# Tuning an antibody Fv against a bacterial HPt domain

The starting design was an antibody Fv set against the helices of a histidine-containing phosphotransfer (HPt) domain protein from Gammaproteobacteria.

Target: MVVHLDALQLKELKEVLEDEFRVLVETYLQDAVLRLGLMRKAYSEGDNDAGRQAAHSLKGASANLGANQLSALCEKVEHNAKAGNLSGCEELIGQVEAEFGHVKRELTQMIA

Starting Fv: VH: EVQLQQSGPELVKPGASVKMSCKASGYTFTDFTMHWVKQKPGQGLEWIGYIVPESGETKYNEKFKGKATLTSDKSSSTAYMELSSLTSEDSAVYYCARRSVFRYWGQGTLVTVSA VL: DIVMTQSPATLSVTPGDRVSLSCRASQSVFNSLHWYRQKSHESPRLLIKYALFRNSGIPSRFSGSGSGSDFTLSINSVEPEDVGVYYCQNTLYNTITFGSGTKLEIK

The predicted pose of the binder on its target:
Amino acid sequence: MVVHLDALQLKELKEVLEDEFRVLVETYLQDAVLRLGLMRKAYSEGDNDAGRQAAHSLKGASANLGANQLSALCEKVEHNAKAGNLSGCEELIGQVEAEFGHVKRELTQMIA
Amino acid sequence: EVQLQQSGPELVKPGASVKMSCKASGYTFTDFTMHWVKQKPGQGLEWIGYIVPESGETKYNEKFKGKATLTSDKSSSTAYMELSSLTSEDSAVYYCARRSVFRYWGQGTLVTVSA
Amino acid sequence: DIVMTQSPATLSVTPGDRVSLSCRASQSVFNSLHWYRQKSHESPRLLIKYALFRNSGIPSRFSGSGSGSDFTLSINSVEPEDVGVYYCQNTLYNTITFGSGTKLEIK
Repeated sequence: MVVHLDALQLKELKEVLEDEFRVLVETYLQDAVLRLGLMRKAYSEGDNDAGRQAAHSLKGASANLGANQLSALCEKVEHNAKAGNLSGCEELIGQVEAEFGHVKRELTQMIA
Repeated sequence: EVQLQQSGPELVKPGASVKMSCKASGYTFTDFTMHWVKQKPGQGLEWIGYIVPESGETKYNEKFKGKATLTSDKSSSTAYMELSSLTSEDSAVYYCARRSVFRYWGQGTLVTVSA
Repeated sequence: DIVMTQSPATLSVTPGDRVSLSCRASQSVFNSLHWYRQKSHESPRLLIKYALFRNSGIPSRFSGSGSGSDFTLSINSVEPEDVGVYYCQNTLYNTITFGSGTKLEIK
């Protein structure tokens, strides 16, 4: 079974935030959808800087929630975009989108 | 009520080692990381590292690798930090604190390194 | 490493003043920024978590704002008990760095 979320990090985050954990998760999910859209748009337009910014933002937000695999994939997109190579990232962006699907499902269950 | 009770002050000579403790109560010790923080007199806070009591996994601030060693004992709900090759720069109060956002702190252990 | 820069280093105020303390990160830490107050001879006390949220038991005069690399702790009416050193803390990527602190004094 692939681990999409760090259980210890989330346990600590839930304990710190209490009722506000739901708000943090909901905000994250909404922002992630927007950033994935920006990343895909940047890819289609060849805009390396926009792609770098979207990937950087999703990387950090995902790390905060213990979505370490998603964060690592975002880091790869960010690195490629910094190097001017966003045009080569179609498959990698697809992996980001797929991993977010898993993360979203698990987080949604945690706040249900 | 969560409590972190640290061991008492230490007066030690340069070159020696010291091991201090942080006993946790009021929660399940293995549920959360335990962090250590240094504060020299009149100065700011400096993160040393953490231990995951369930697994024994540690992470250190690079500055403290080779200086600090973190261990824990699940059966006594106690975390330990050992400082080696002590110098005057190691004279400080050392805090334990539960998890990365520090709502709960120990009272501090004063270490004084004196020739 | 992410460097946290706090300003001012010392702030002298009169009770009732509104004050703002600044914390700036060398790169974006998103919302992984927390604020503490440390009184003389005491352990630090958590005030604000994740940039915006007051910790339980913290008076409403304390508030946090900002995101990314620029953060502010505001005290809308300083009380004498607020004397101490205020630290910001970054926790991004499970690596912790503190700012150098802002000392708040009463004139």

H: and L: mark the antibody's heavy and light chains, each numbered sequentially, and unprefixed residues are the target's. Every structure and outcome here was predicted by a model, and none was tested in the lab.

The heavy chain lay along the helix bearing Lys11, Glu12, Glu15 and Val16, forming several salt bridges. The light chain covered Leu13, Val16 and Leu17, and reached a second patch from His56 to Asn64. Each candidate was built on the incumbent, the best design so far.

## Candidate 1: H:F32Y

H:F32Y was predicted to weaken affinity. In CDR-H1, H:Phe32 had rested against Lys11, Glu12 and Glu15. The tyrosine variant could not be placed reliably, so its contacts were unknown, but the added hydroxyl may have been hard to accommodate.

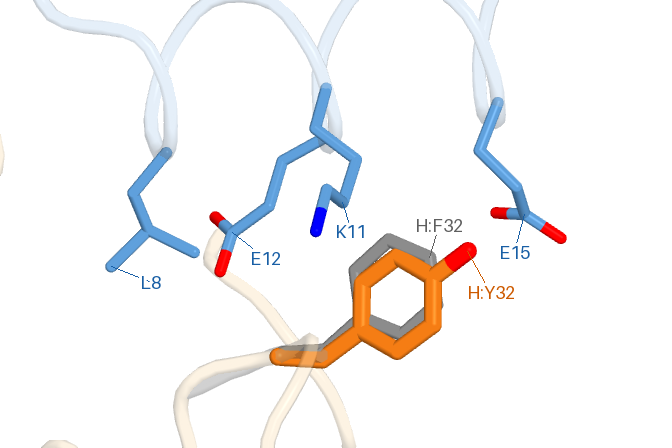
H:F32Y laid onto the earlier pose near Lys11, Glu12 and Glu15, with the old side chain gray, the new one orange and target residues blue. Only one of the repeated predictions is pictured each time, with dashes for its possible hydrogen bonds; the text follows the consensus of the predictions, so the two can differ.

## Candidate 2: H:T33S

Following H:T33S, the Fv was expected to bind more weakly. H:Thr33 had nestled against Glu12 and hydrogen-bonded to it, including through the backbone. Serine left the binding pose uncertain. Since it retains the hydroxyl, threonine's methyl group probably mattered.

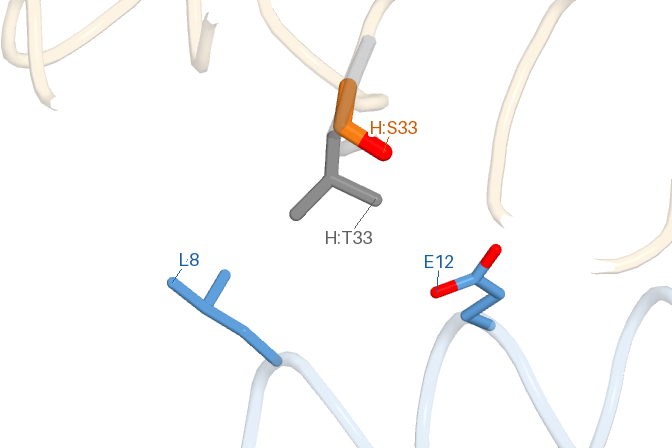
H:T33S with Leu8 and Glu12.

## Candidate 3: L:S32A

Next to the incumbent, the L:S32A variant was modelled to bind about equally well. Alanine gave up this CDR-L1 serine's hydrogen bond to Asn64 and only grazed that residue, suggesting the bond was worth little. The starting design stayed on.

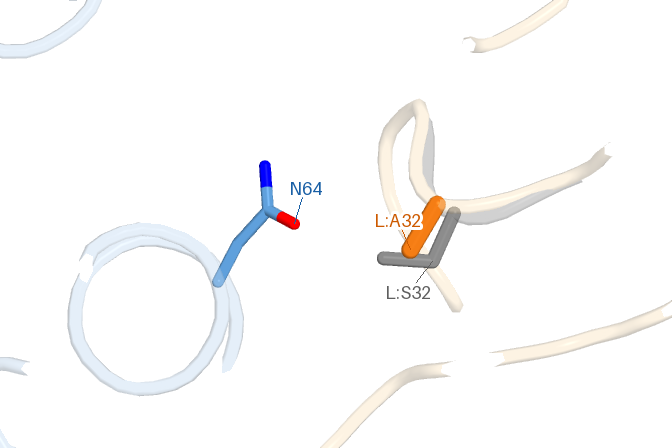
L:S32A with Asn64.

## Candidate 4: H:R99A

The H:R99A complex was predicted to be far tighter, and this variant became the incumbent. In CDR-H3, H:Arg99 had touched Glu12 and Val16 and formed a salt bridge with Glu15. Alanine kept only the Glu12 contact, but its neighbours gained: H:Ser100 made a backbone hydrogen bond to Glu12, and H:Arg103 added a salt bridge to Glu15 and a hydrogen bond to its backbone. Removing the long side chain apparently let the loop settle.

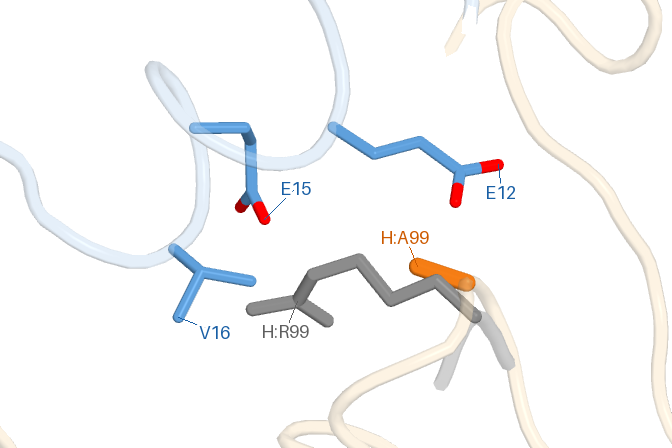
H:R99A with Glu12, Glu15 and Val16.

## Candidate 5: L:F30P

L:F30P improved predicted affinity and was carried forward. The CDR-L1 phenylalanine had covered His56, Ser57 and Gly60, whereas proline sat against Gly60 and Ala61. L:Leu92 gained contact with Asn64, although L:Ser56 lost a hydrogen bond to Glu18. A compact residue may have fitted this glycine and alanine surface more closely.

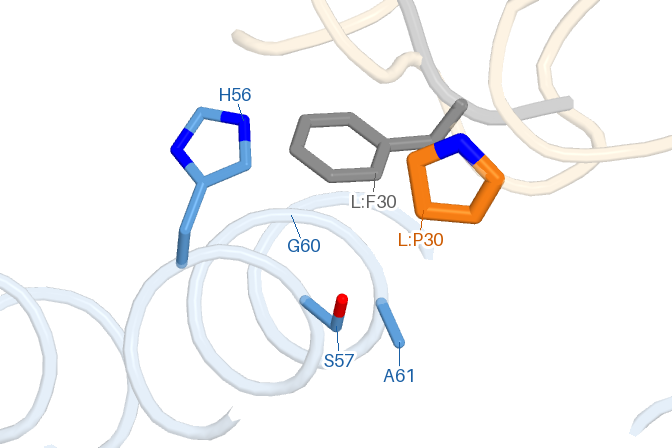
L:F30P with His56, Ser57, Gly60 and Ala61.

## Candidate 6: H:S100L, H:R103K and L:P30D

Following H:S100L, H:R103K and L:P30D, computed binding was stronger, and all three were kept. H:Leu100 preserved the backbone bond to Glu12. H:Lys103 retained both salt bridges, to Glu15 and Glu18, and the Val16 contact, but not the bond to Glu15's backbone. L:Asp30 left Gly60, stayed against Ala61 and hydrogen-bonded to Asn64, which L:Leu92 no longer pressed against. No single substitution could be credited.

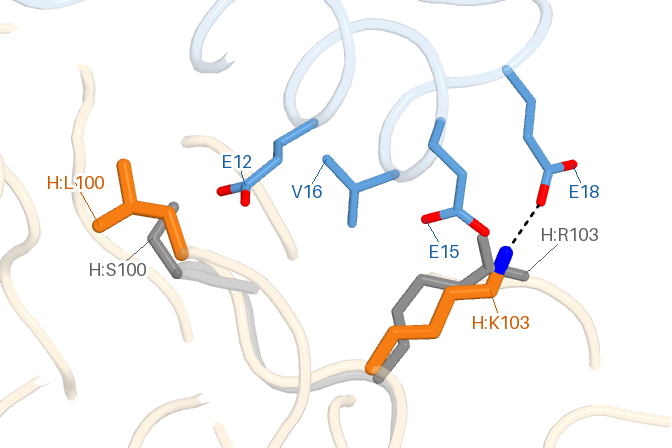
H:R103K and H:S100L with Glu12, Glu15, Val16 and Glu18.

## Candidate 7: L:N31I

Beside the incumbent, the L:N31I variant was expected to bind about as well and was not adopted. This CDR-L1 position traded a hydrogen bond to Asn64 for hydrophobic contact with Leu24, plausibly an even exchange.

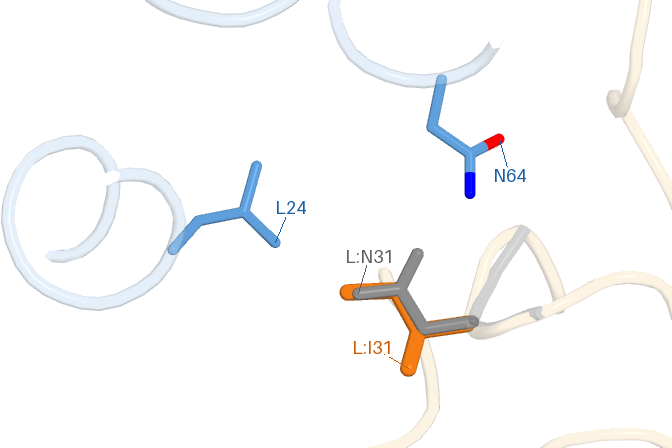
L:N31I with Leu24 and Asn64.

## Candidate 8: H:T33R, L:D30P and L:Y93G

With H:T33R, L:D30P and L:Y93G together, the modelled complex was far less tight. H:Arg33 kept the backbone bond to Glu12, replaced threonine's other hydrogen bond with a salt bridge and reached Leu8. L:Pro30 touched Gly60 but gave up Ala61 and the Asn64 bond. In CDR-L3, glycine removed the ring that had leaned on Ala63, and H:Lys103 also lost its bridge to Glu15. The blame could not be divided, but the new salt bridge did not rescue the combination.

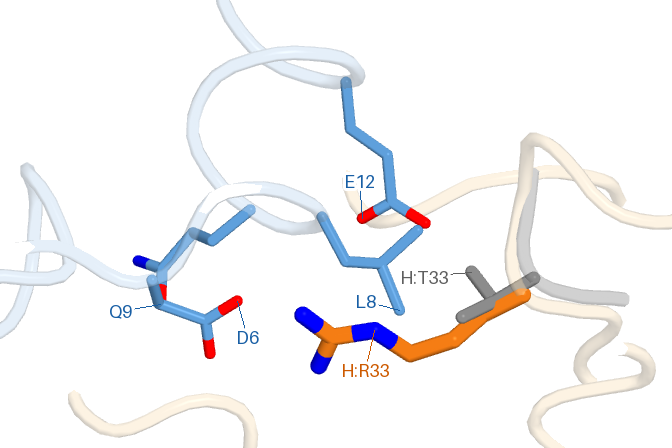
H:T33R with Asp6, Leu8, Gln9 and Glu12.

## Candidate 9: H:V101A

H:V101A lowered predicted affinity. Valine had fitted against Val16, which alanine scarcely reached. H:Leu100 picked up contacts with Glu12 and Leu13 but lost its backbone bond, while H:Thr33 and H:Ala99 no longer sat snugly on Glu12. The branched valine seemed to hold CDR-H3 in position.

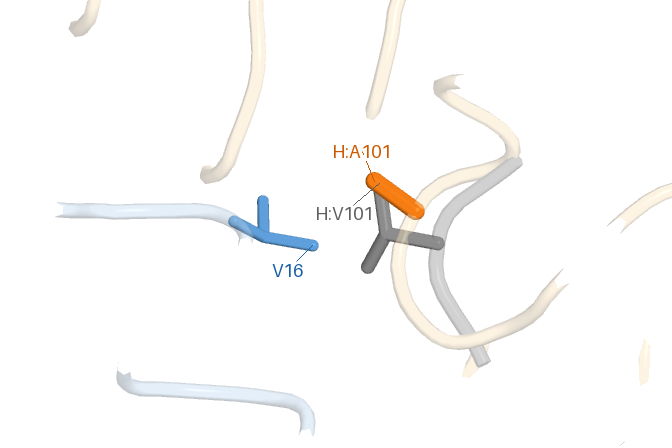
H:V101A with Val16.

## Candidate 10: L:S32A

Following L:S32A on this incumbent, the Fv was predicted to bind more strongly, and the substitution was kept. As in candidate 3, the hydrogen bond to Asn64 gave way to a glancing contact. L:Asp30 now also bonded to Asn64, perhaps making the serine redundant, though the contacts alone did not explain the gain.

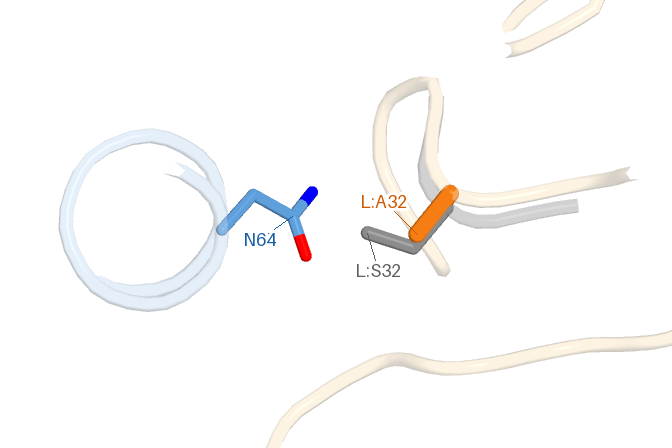
L:S32A with Asn64.

## Candidate 11: L:T95V

Compared with the incumbent, the L:T95V variant was computed to bind about equally well and was set aside. Neither side chain at this CDR-L3 position made lasting contact with the target.

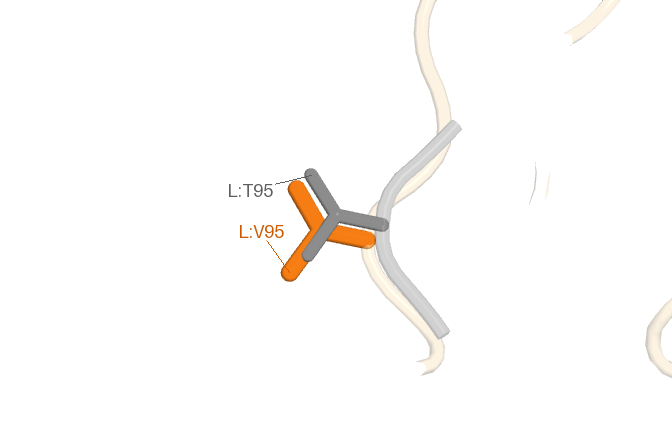
L:T95V, with no target residue close enough to draw.

## Candidate 12: L:Y93W

The L:Y93W complex was expected to be less tight than the incumbent's. Tryptophan kept tyrosine's contact with Ala63 and added Lys59, but neighbouring L:Asn94 lost its hydrogen bond to Gln9. The larger ring may have nudged CDR-L3 out of place.

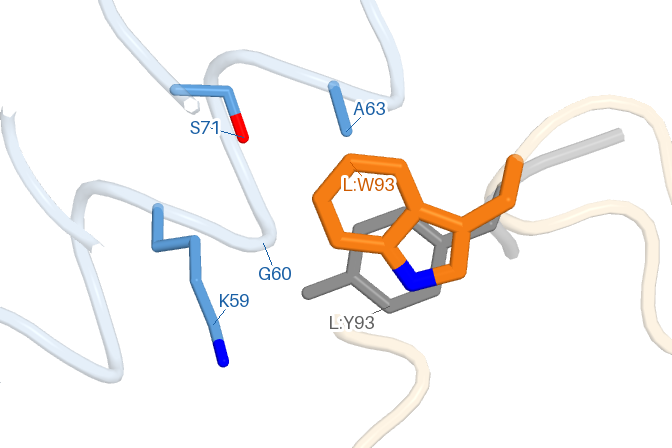
L:Y93W with Lys59, Gly60, Ala63 and Ser71.

## Candidate 13: L:V29A, L:F53R and L:L92Q

Together, L:V29A, L:F53R and L:L92Q weakened modelled affinity. L:Ala29 only brushed Asn64, as valine had. In CDR-L2, L:Phe53 had spanned Leu17, Glu20 and Val23, while arginine engaged only Glu20, adding a salt bridge. L:Gln92 exchanged leucine's packing against Gly60 for hydrogen bonds to that residue's backbone and to Asn64. Lost hydrophobic contact may have outweighed the polar gains, though no substitution was tried alone.

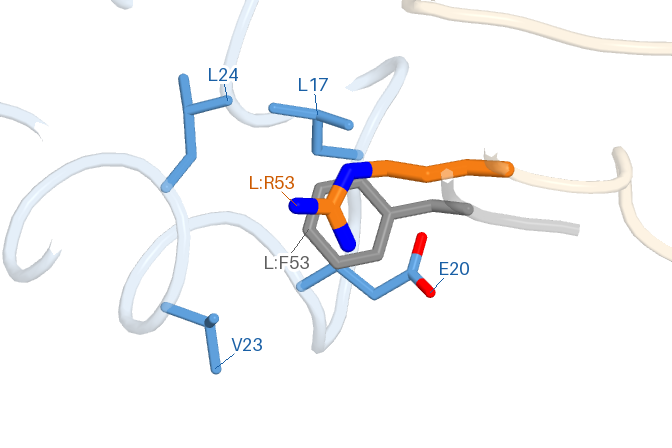
L:F53R with Leu17, Glu20, Val23 and Leu24.

## Candidate 14: H:A99R

Following H:A99R, predicted binding was far weaker. The restored arginine regained Val16 and the Glu15 salt bridge, yet H:Leu100 lost its backbone bond to Glu12. This mirrored candidate 4, supporting the idea that bulk here obstructed the loop's fit.

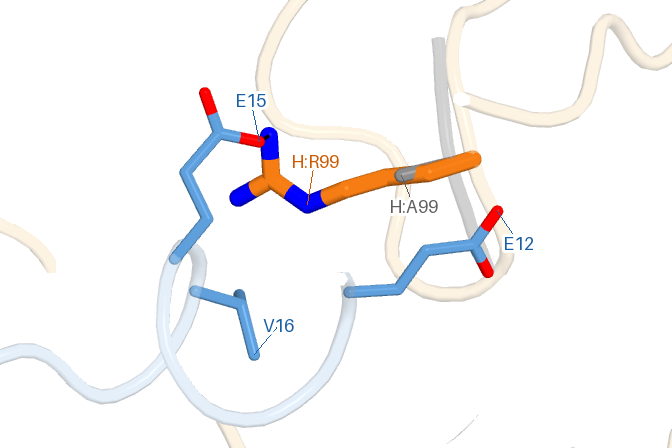
H:A99R with Glu12, Glu15 and Val16.

## Candidate 15: L:T95I

Next to the incumbent, the L:T95I variant was expected to bind about as well and was not retained. Like threonine and valine, isoleucine found no stable partner on the target.

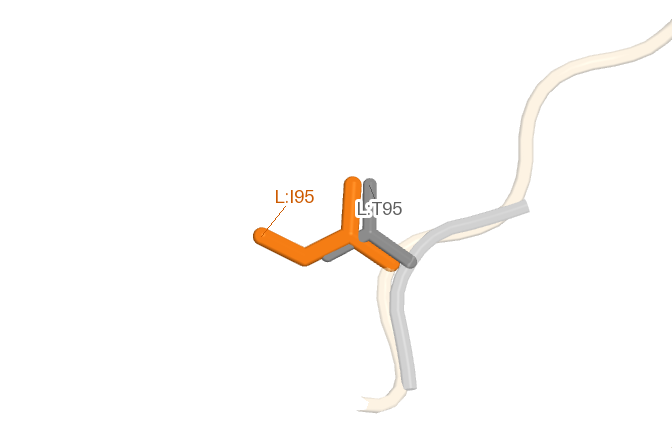
L:T95I, with no target residue close enough to draw.

## The resulting design

Candidate 10 was the best overall, carrying H:R99A, H:S100L, H:R103K, L:F30D and L:S32A. It was predicted to bind far better than the start, with a confidently modelled interface.

Final Fv: VH: EVQLQQSGPELVKPGASVKMSCKASGYTFTDFTMHWVKQKPGQGLEWIGYIVPESGETKYNEKFKGKATLTSDKSSSTAYMELSSLTSEDSAVYYCARALVFKYWGQGTLVTVSA VL: DIVMTQSPATLSVTPGDRVSLSCRASQSVDNALHWYRQKSHESPRLLIKYALFRNSGIPSRFSGSGSGSDFTLSINSVEPEDVGVYYCQNTLYNTITFGSGTKLEIK

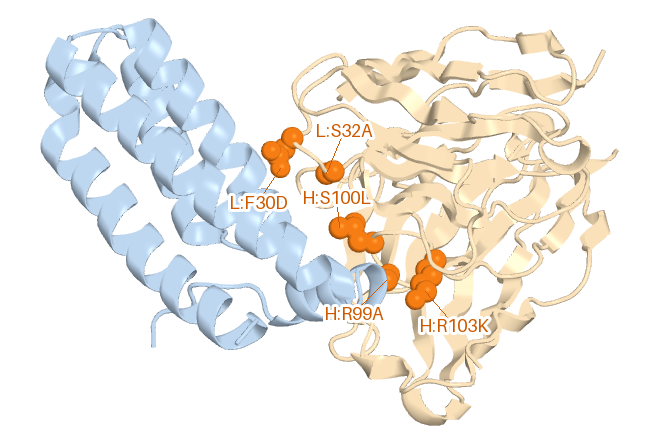
The final complex, with the target pale blue, the binder pale orange and side chains that differ from the start as orange spheres.

## What this target wants

The predictions favored a close fit around Glu12: phenylalanine at H:32, threonine at H:33, a small alanine at H:99 and a backbone hydrogen bond from H:100. Nearby, H:Val101 covered Val16, while H:Asp31, H:Arg98 and H:Lys103 paired with Lys11, Glu15 and Glu18, respectively.

In the light chain, the favored design kept aromatic L:Tyr50 and L:Phe53 over the hydrophobic patch around Leu17. The second patch suited compact residues at L:30 and L:32, hydrogen bonds to Asn64 from L:Asp30 and L:Asn31, and L:Tyr93 against Ala63. L:31 also tolerated isoleucine, and L:95 made little difference.

The predictions argued against arginine at H:99, trimming H:Thr33 or H:Val101, and enlarging H:Phe32 or L:Tyr93. Even on this acidic surface, they favored preserving loop fit and hydrophobic contact over adding salt bridges.